# Tuning a nanobody against an IclR helix-turn-helix domain protein

The target, an IclR helix-turn-helix domain protein: MDDEIDPALIAILAQLWRAAQETPGRAWSLAKLSKQSGVPMSSLRRHLTALSDAALLDPANSGNADESRENAANTPTAALSEAGRELCAQLFAQAPPEIDQS

The starting nanobody: QVQLQESGGGTVQPGGSLKLSCSAAPERTSSLKRMGWFRQAPGQEREFVAGINWRSGRTYYADSVKGRFTISRDNAMNAVYLQMNSVKAEDTAVYYCAASLLNLRIRSPLTYAYWGQGTQVTVSS

Co-folded model of the target and the binder:
Amino acid sequence: MDDEIDPALIAILAQLWRAAQETPGRAWSLAKLSKQSGVPMSSLRRHLTALSDAALLDPANSGNADESRENAANTPTAALSEAGRELCAQLFAQAPPEIDQS
Amino acid sequence: QVQLQESGGGTVQPGGSLKLSCSAAPERTSSLKRMGWFRQAPGQEREFVAGINWRSGRTYYADSVKGRFTISRDNAMNAVYLQMNSVKAEDTAVYYCAASLLNLRIRSPLTYAYWGQGTQVTVSS
Repeated sequence: MDDEIDPALIAILAQLWRAAQETPGRAWSLAKLSKQSGVPMSSLRRHLTALSDAALLDPANSGNADESRENAANTPTAALSEAGRELCAQLFAQAPPEIDQS
Repeated sequence: QVQLQESGGGTVQPGGSLKLSCSAAPERTSSLKRMGWFRQAPGQEREFVAGINWRSGRTYYADSVKGRFTISRDNAMNAVYLQMNSVKAEDTAVYYCAASLLNLRIRSPLTYAYWGQGTQVTVSS
């Protein structure tokens, strides 16, 4: 049976969670997130948009550079919102028998 | 933005039936991954009722409603339904339709970006 959990999305969330724990207050670049998660940049951007739509990313760091900032010194960044940190704490601090047993 | 409209709420006697409907506006509906129903009774947290994975059609239910409620979707429309049978007093709540663009924990409200305004279901004798 197919639980239809997106493994790329899990990998991205794991890196966003790691960033929140290791460097609080400093968002990682999309290039770093792509490298650390193993998710190609195009797929990363799609998932970040969906996470932002769900309010799981910090609005100032949602990976979307097209409307907010066009001339930043570096690449766009992404970081979890408070809700995103709540979700990740549940996903990664608890190890349920199956991730979508719910 | 996905806009959701619920309908079908009302008053029903214990043991009776009611069908809720939820339609999603066509914008970005090709990106939908999941739709579901949540409910909230006074003084309680919002709880998962039923969900459907859009691609596979697979359905998921809270233990409290298994065998009594059925979630389904319209093949031609971006709509989902909740058939509520054998209703009980504890089913009284505001029912919310929700939609998600994420394939994550279908039971977690944190993964749903879009919510309807809610429709009241009251089970009373």

The site combines the target's acidic N-terminal loop, including D2, D3 and E4, with a largely hydrophobic helical surface, including L9, I10, L13, A50, L51, A54, L87 and L91. The binder's CDR1 and CDR2 reach the loop, while CDR3 lies against the helices.

All structures and binding outcomes here are computed, not measured. Numbering is sequential along each chain rather than by an antibody scheme. Each candidate changes the binder and is compared with the baseline, the best design so far.

## 1. N103Y and A113Q

In CDR3, N103 forms a backbone-to-backbone hydrogen bond with target D6, and A113 rests on target D53 and A54. How would you rate N103Y with A113Q?

Result: Beneficial, the prediction says, and this becomes the baseline. Y103 keeps the backbone bond and Q113 touches A54. Binder L101 gains target A54, L110 trades target E86 and L87 for Q90, and T111 leaves L87. Neither change can be credited alone.

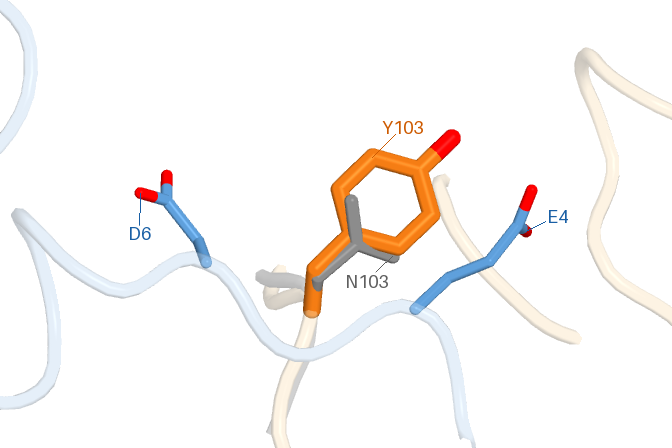
N103Y near target E4 and D6, with the old side chain gray, the new one orange and target residues blue. Dashes in these pictures mark polar contacts in a single prediction; the text counts only contacts that most of the models share.

## 2. L102N

CDR3's L102 nestles against target L9, A50 and L51. Can you tell whether L102N improves affinity?

Result: No, predicted affinity drops sharply. The binder cannot be placed reliably, probably because a polar amide suits this hydrophobic patch poorly.

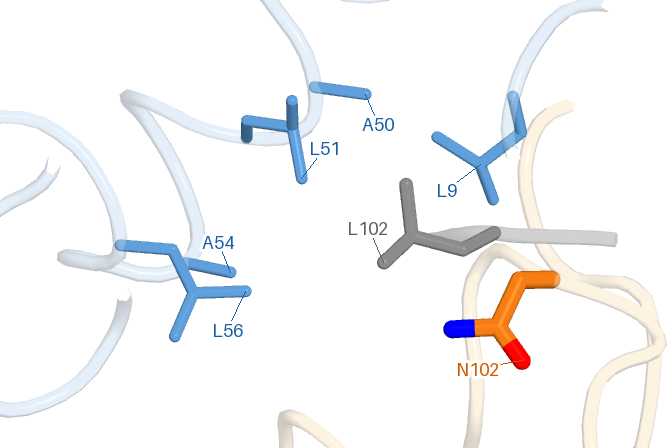
L102N near target L9, A50 and L51.

## 3. S108L

S108, in CDR3, has no lasting contact with the target. After S108L, does the binder hold on more or less avidly?

Result: More avidly, as modelled, and the change is kept. L108 lies against target Q90 and L91, and binder L110 regains target L87. Leucine likely covers nonpolar surface that serine leaves open.

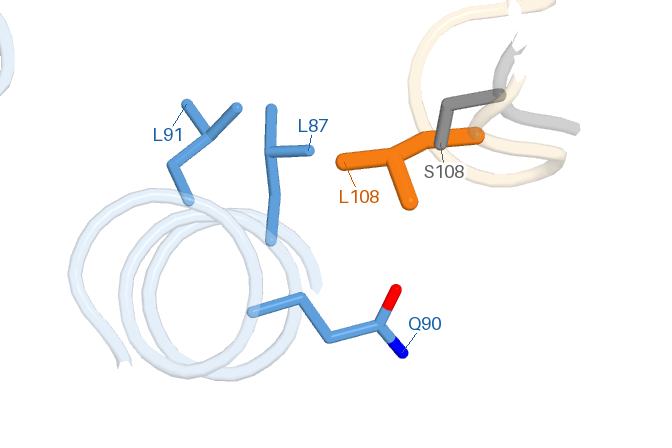
S108L near target L87, Q90 and L91.

## 4. R34K and N53H

CDR1's R34 hydrogen-bonds to the backbone of target D3 and E4, while CDR2's N53 touches and hydrogen-bonds to E4. Is the R34K, N53H candidate stronger than the baseline?

Result: No, it is predicted to be far weaker. H53 keeps the E4 contacts and binder R105 gains target I5, but K34 holds nothing steadily. Losing arginine's forked hydrogen-bond donor may be the cause, though the changes are not separated.

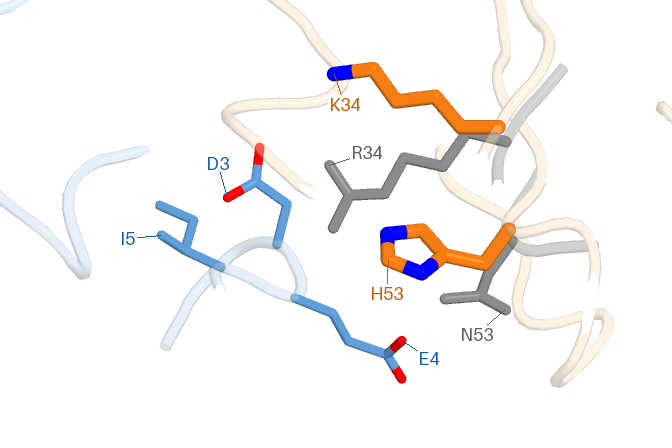
R34K and N53H near target D3, E4 and I5.

## 5. L102N

In the baseline that now carries L108, L102 touches target L9 and A50. True or false: L102N would cost binding here.

Result: True, the computed loss is large. Again no dependable pose emerges, suggesting that L108 cannot make up for a polar residue here.

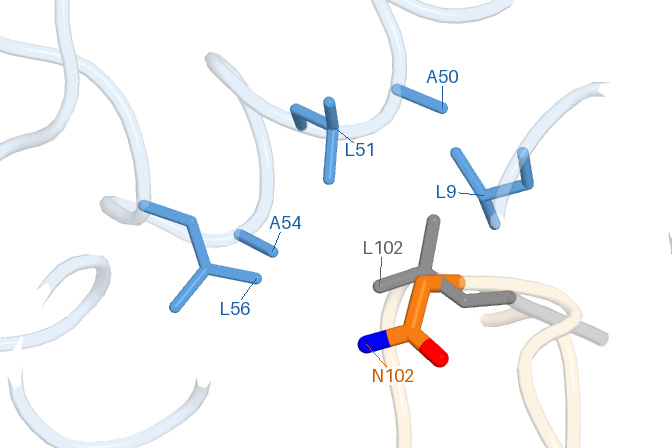
L102N beside target L9, A50 and L51.

## 6. Y60F

CDR2's Y60 leans on target D3. How would you rate Y60F?

Result: Most likely neutral, by prediction, so the baseline keeps tyrosine. F60 touches target D2 and D3, and the hydroxyl seems dispensable in this design.

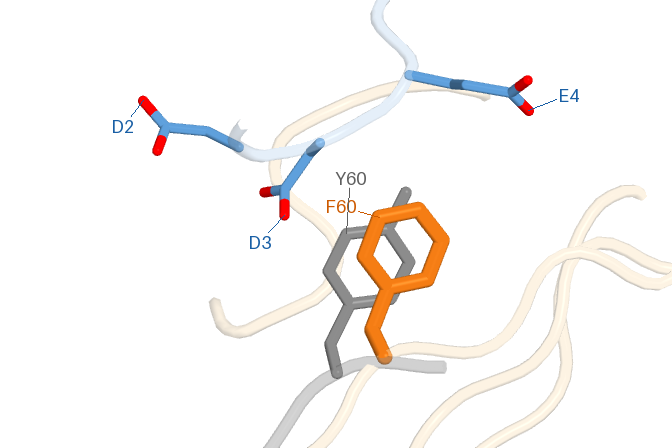
Y60F near target D2, D3 and E4.

## 7. L101R

CDR3's L101 only grazes target D53. Would you say L101R improves affinity?

Result: No, modelled affinity drops. R101 also just brushes D53, forming no salt bridge, and binder R34 loses its bond to target D3. An opposite charge nearby apparently does not guarantee pairing.

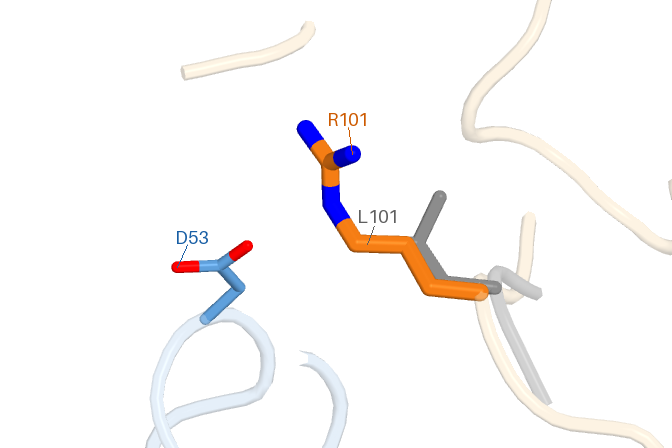
L101R near target D53.

## 8. N53K and R58T

In CDR2, N53 hydrogen-bonds to target E4, and R58 skims target D3 and E4. After N53K and R58T, is binding more or less avid?

Result: Much less avid, the prediction suggests. K53 touches E4 without the hydrogen bond, and T58 has no stable contact. Binder S56 and R34 lose their bonds to target E4 and D3, respectively. The weakened network probably matters, but either change could be responsible.

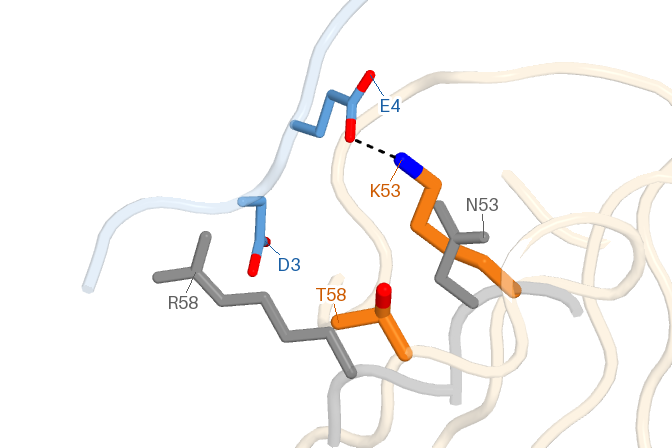
N53K and R58T near target D3 and E4.

## 9. L102I

Binder L102 sits against target L9 and A50. Is the L102I candidate stronger than the baseline?

Result: No, it is computed to be far weaker. I102 makes only glancing contact with the patch, binder L104 shifts from target L9 to L91, and the R34 bond to D3 and S56 bond to E4 disappear. Shape evidently matters alongside hydrophobicity, since isoleucine branches closer to the backbone.

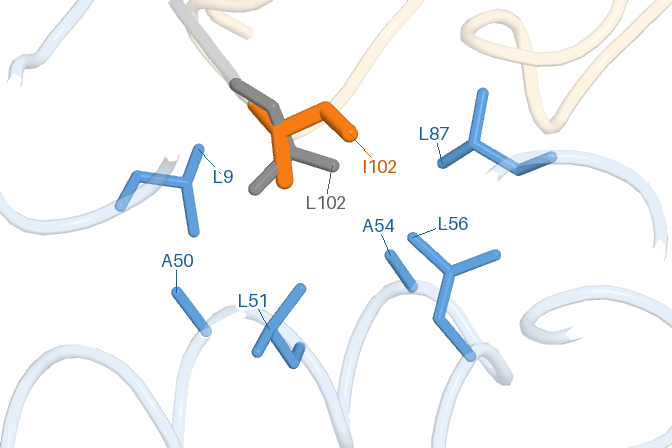
L102I near target L9, A50, A54, L56 and L87.

## 10. Y103G and L108N

In this baseline, Y103 touches target E4 and I5 and bonds to the D6 backbone, while L108 covers target Q90 and L91. True or false: Y103G with L108N would cost binding.

Result: True, much of the predicted binding is lost. G103 keeps the backbone bond, but N108 scarcely reaches L91. Binder R34, S56 and R105 let go of target D3, E4 and L91, respectively. Lost packing at either position, or glycine's flexibility, could be to blame.

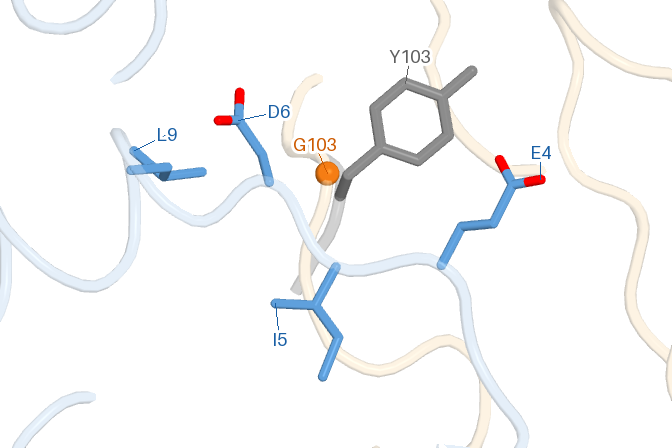
Y103G near target E4, I5, D6 and L9.

## 11. R34Y

Binder R34 bonds to the backbone of target D3 and E4. How would you rate R34Y?

Result: Harmful, according to the prediction. Y34 only skims E4. Binder Y60 exchanges its D3 contact for a hydrogen bond to E4, while S56 loses its bond there. Like lysine, tyrosine seems unable to reproduce arginine's hold on the backbone.

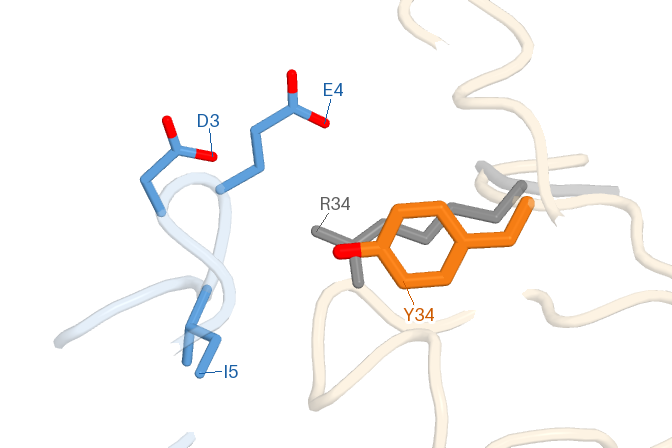
R34Y near target D3, E4 and I5.

## 12. N53H and L102W

Binder N53 bonds to target E4, and L102 touches target L9 and A50. Can you tell whether N53H with L102W improves affinity?

Result: No, computed affinity falls steeply, and the binder's placement becomes uncertain. Tryptophan may be too bulky for the patch, although N53H could contribute.

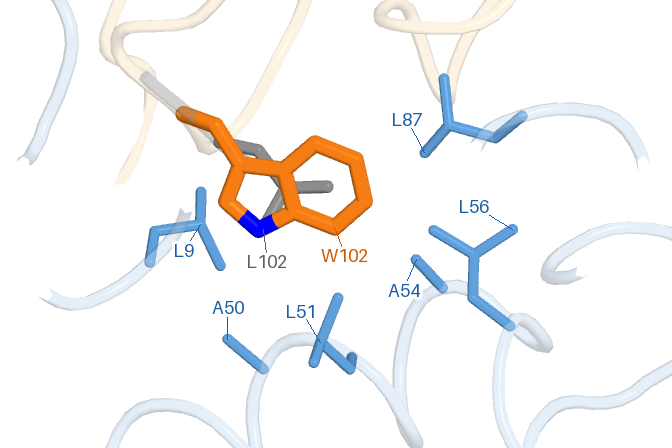
L102W near target L9, A50, L51 and A54.

## 13. Q113L

CDR3's Q113 rests on target A54. After Q113L, does the binder hold on more or less avidly?

Result: Far less avidly, as modelled. L113 still touches A54, so the contacts do not explain the drop.

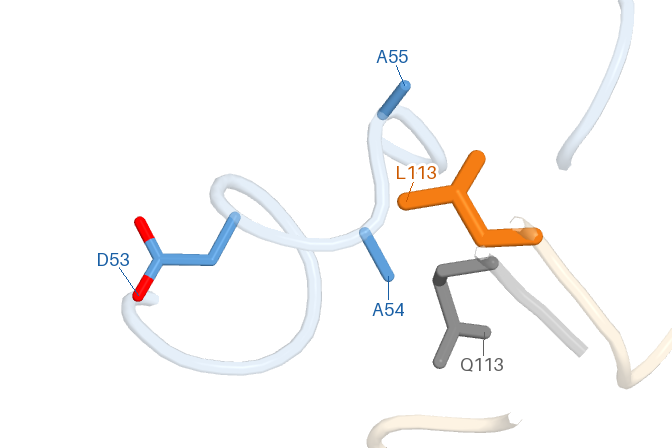
Q113L near target D53, A54 and A55.

## 14. L108Y

Binder L108 lies against target Q90 and L91. Is the L108Y candidate stronger than the baseline?

Result: No, it is predicted to be weaker. Y108 touches and hydrogen-bonds to Q90 but loses L91. The new bond apparently does not repay the loss of leucine's nonpolar fit.

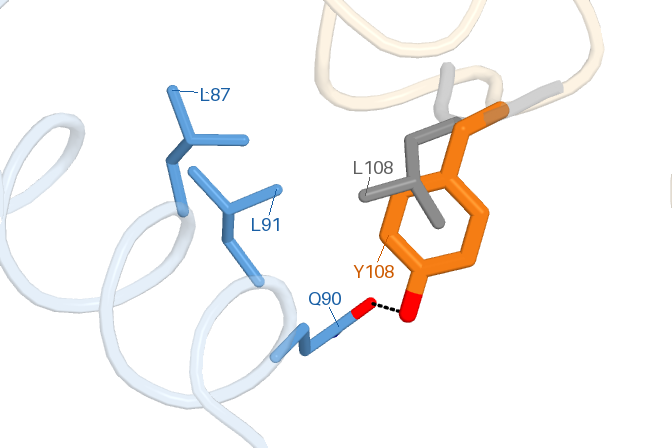
L108Y near target L87, Q90 and L91.

## 15. L101I

Binder L101 makes only faint contact with target D53. True or false: L101I would cost binding.

Result: False, it gains predicted binding and becomes the baseline. I101 settles against target D53 and A54, perhaps because its early branch puts bulk nearer the helix.

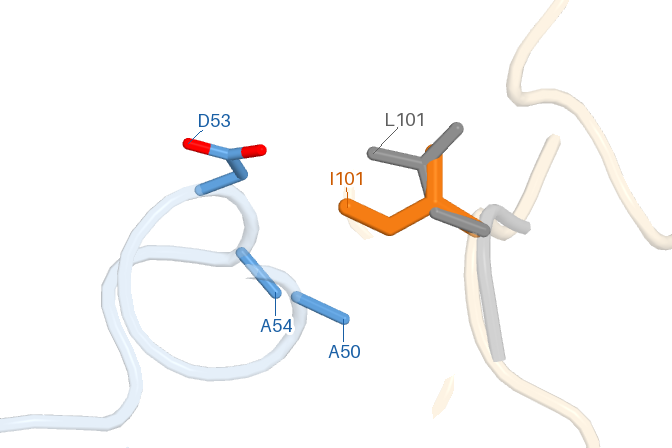
L101I near target A50, D53 and A54.

## 16. L108S

With I101 in place, L108 touches target Q90. How would you rate L108S, a return to the starting residue?

Result: Very harmful, the prediction indicates. S108 hardly reaches Q90, and binder R34 and Y60 lose bonds to the backbone of target D3 and D2, respectively. Serine is probably too small and polar to cover this surface.

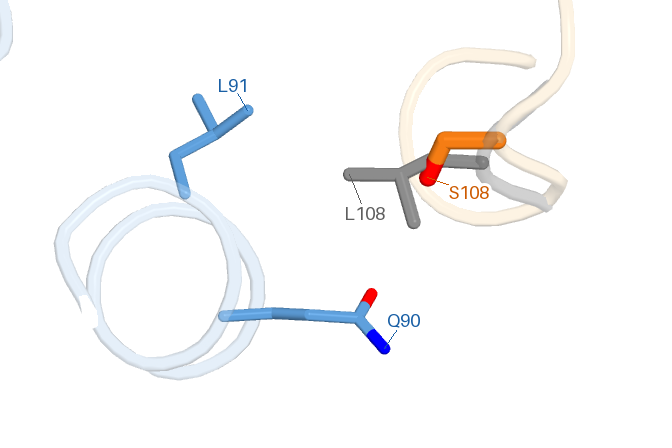
L108S near target Q90 and L91.

## 17. Y103L

Binder Y103 now contacts the target through its backbone bond with D6. Would you say Y103L improves affinity?

Result: No, predicted affinity is about steady, and tyrosine stays. L103 keeps the bond and touches target I5 and D6, suggesting that an aromatic ring is not required.

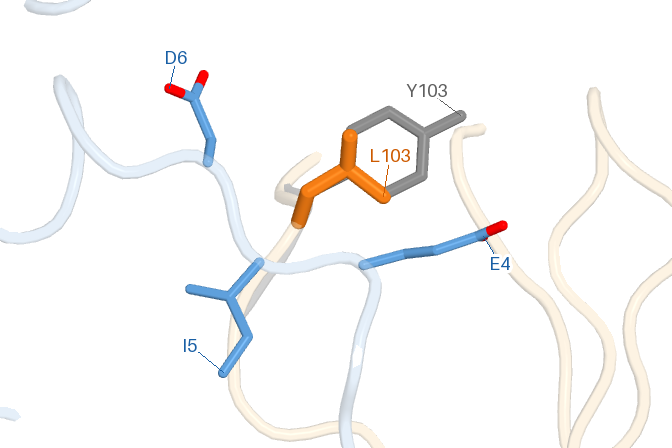
Y103L near target E4, I5 and D6.

## The final design

The best design is candidate 15, which carries L101I, N103Y, S108L and A113Q: QVQLQESGGGTVQPGGSLKLSCSAAPERTSSLKRMGWFRQAPGQEREFVAGINWRSGRTYYADSVKGRFTISRDNAMNAVYLQMNSVKAEDTAVYYCAASILYLRIRLPLTYQYWGQGTQVTVSS

It is predicted to bind far better than the starting nanobody, with moderate confidence in the modelled interface.

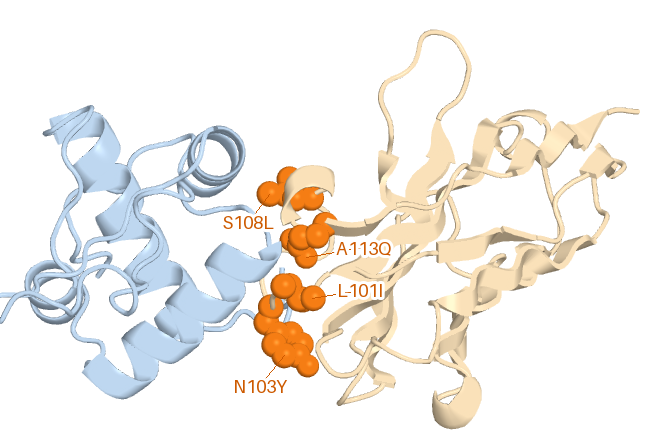
The final complex, with the target pale blue, the binder pale orange and side chains that differ from the start as orange spheres.

## What this target wants

On the helices, the predictions favor well-fitted aliphatic side chains in CDR3: leucine at 102 against target L9, A50 and L51, isoleucine at 101 against D53 and A54, and leucine at 108 beside Q90. Binder L104, R105 and L110 also cover this surface, though they are never varied. At 113, glutamine is favored over leucine.

At the acidic loop, the predictions favor hydrogen bonding: arginine at 34 to the backbone of target D3 and E4, with binder N53 and S56 bonding to E4, although N53 is never changed alone. Position 103 bonds through its backbone and accepts tyrosine or leucine, while 60 tolerates phenylalanine.

They argue against asparagine or isoleucine at 102, serine or tyrosine at 108, tyrosine at 34, and arginine at 101, even with target D53 close by.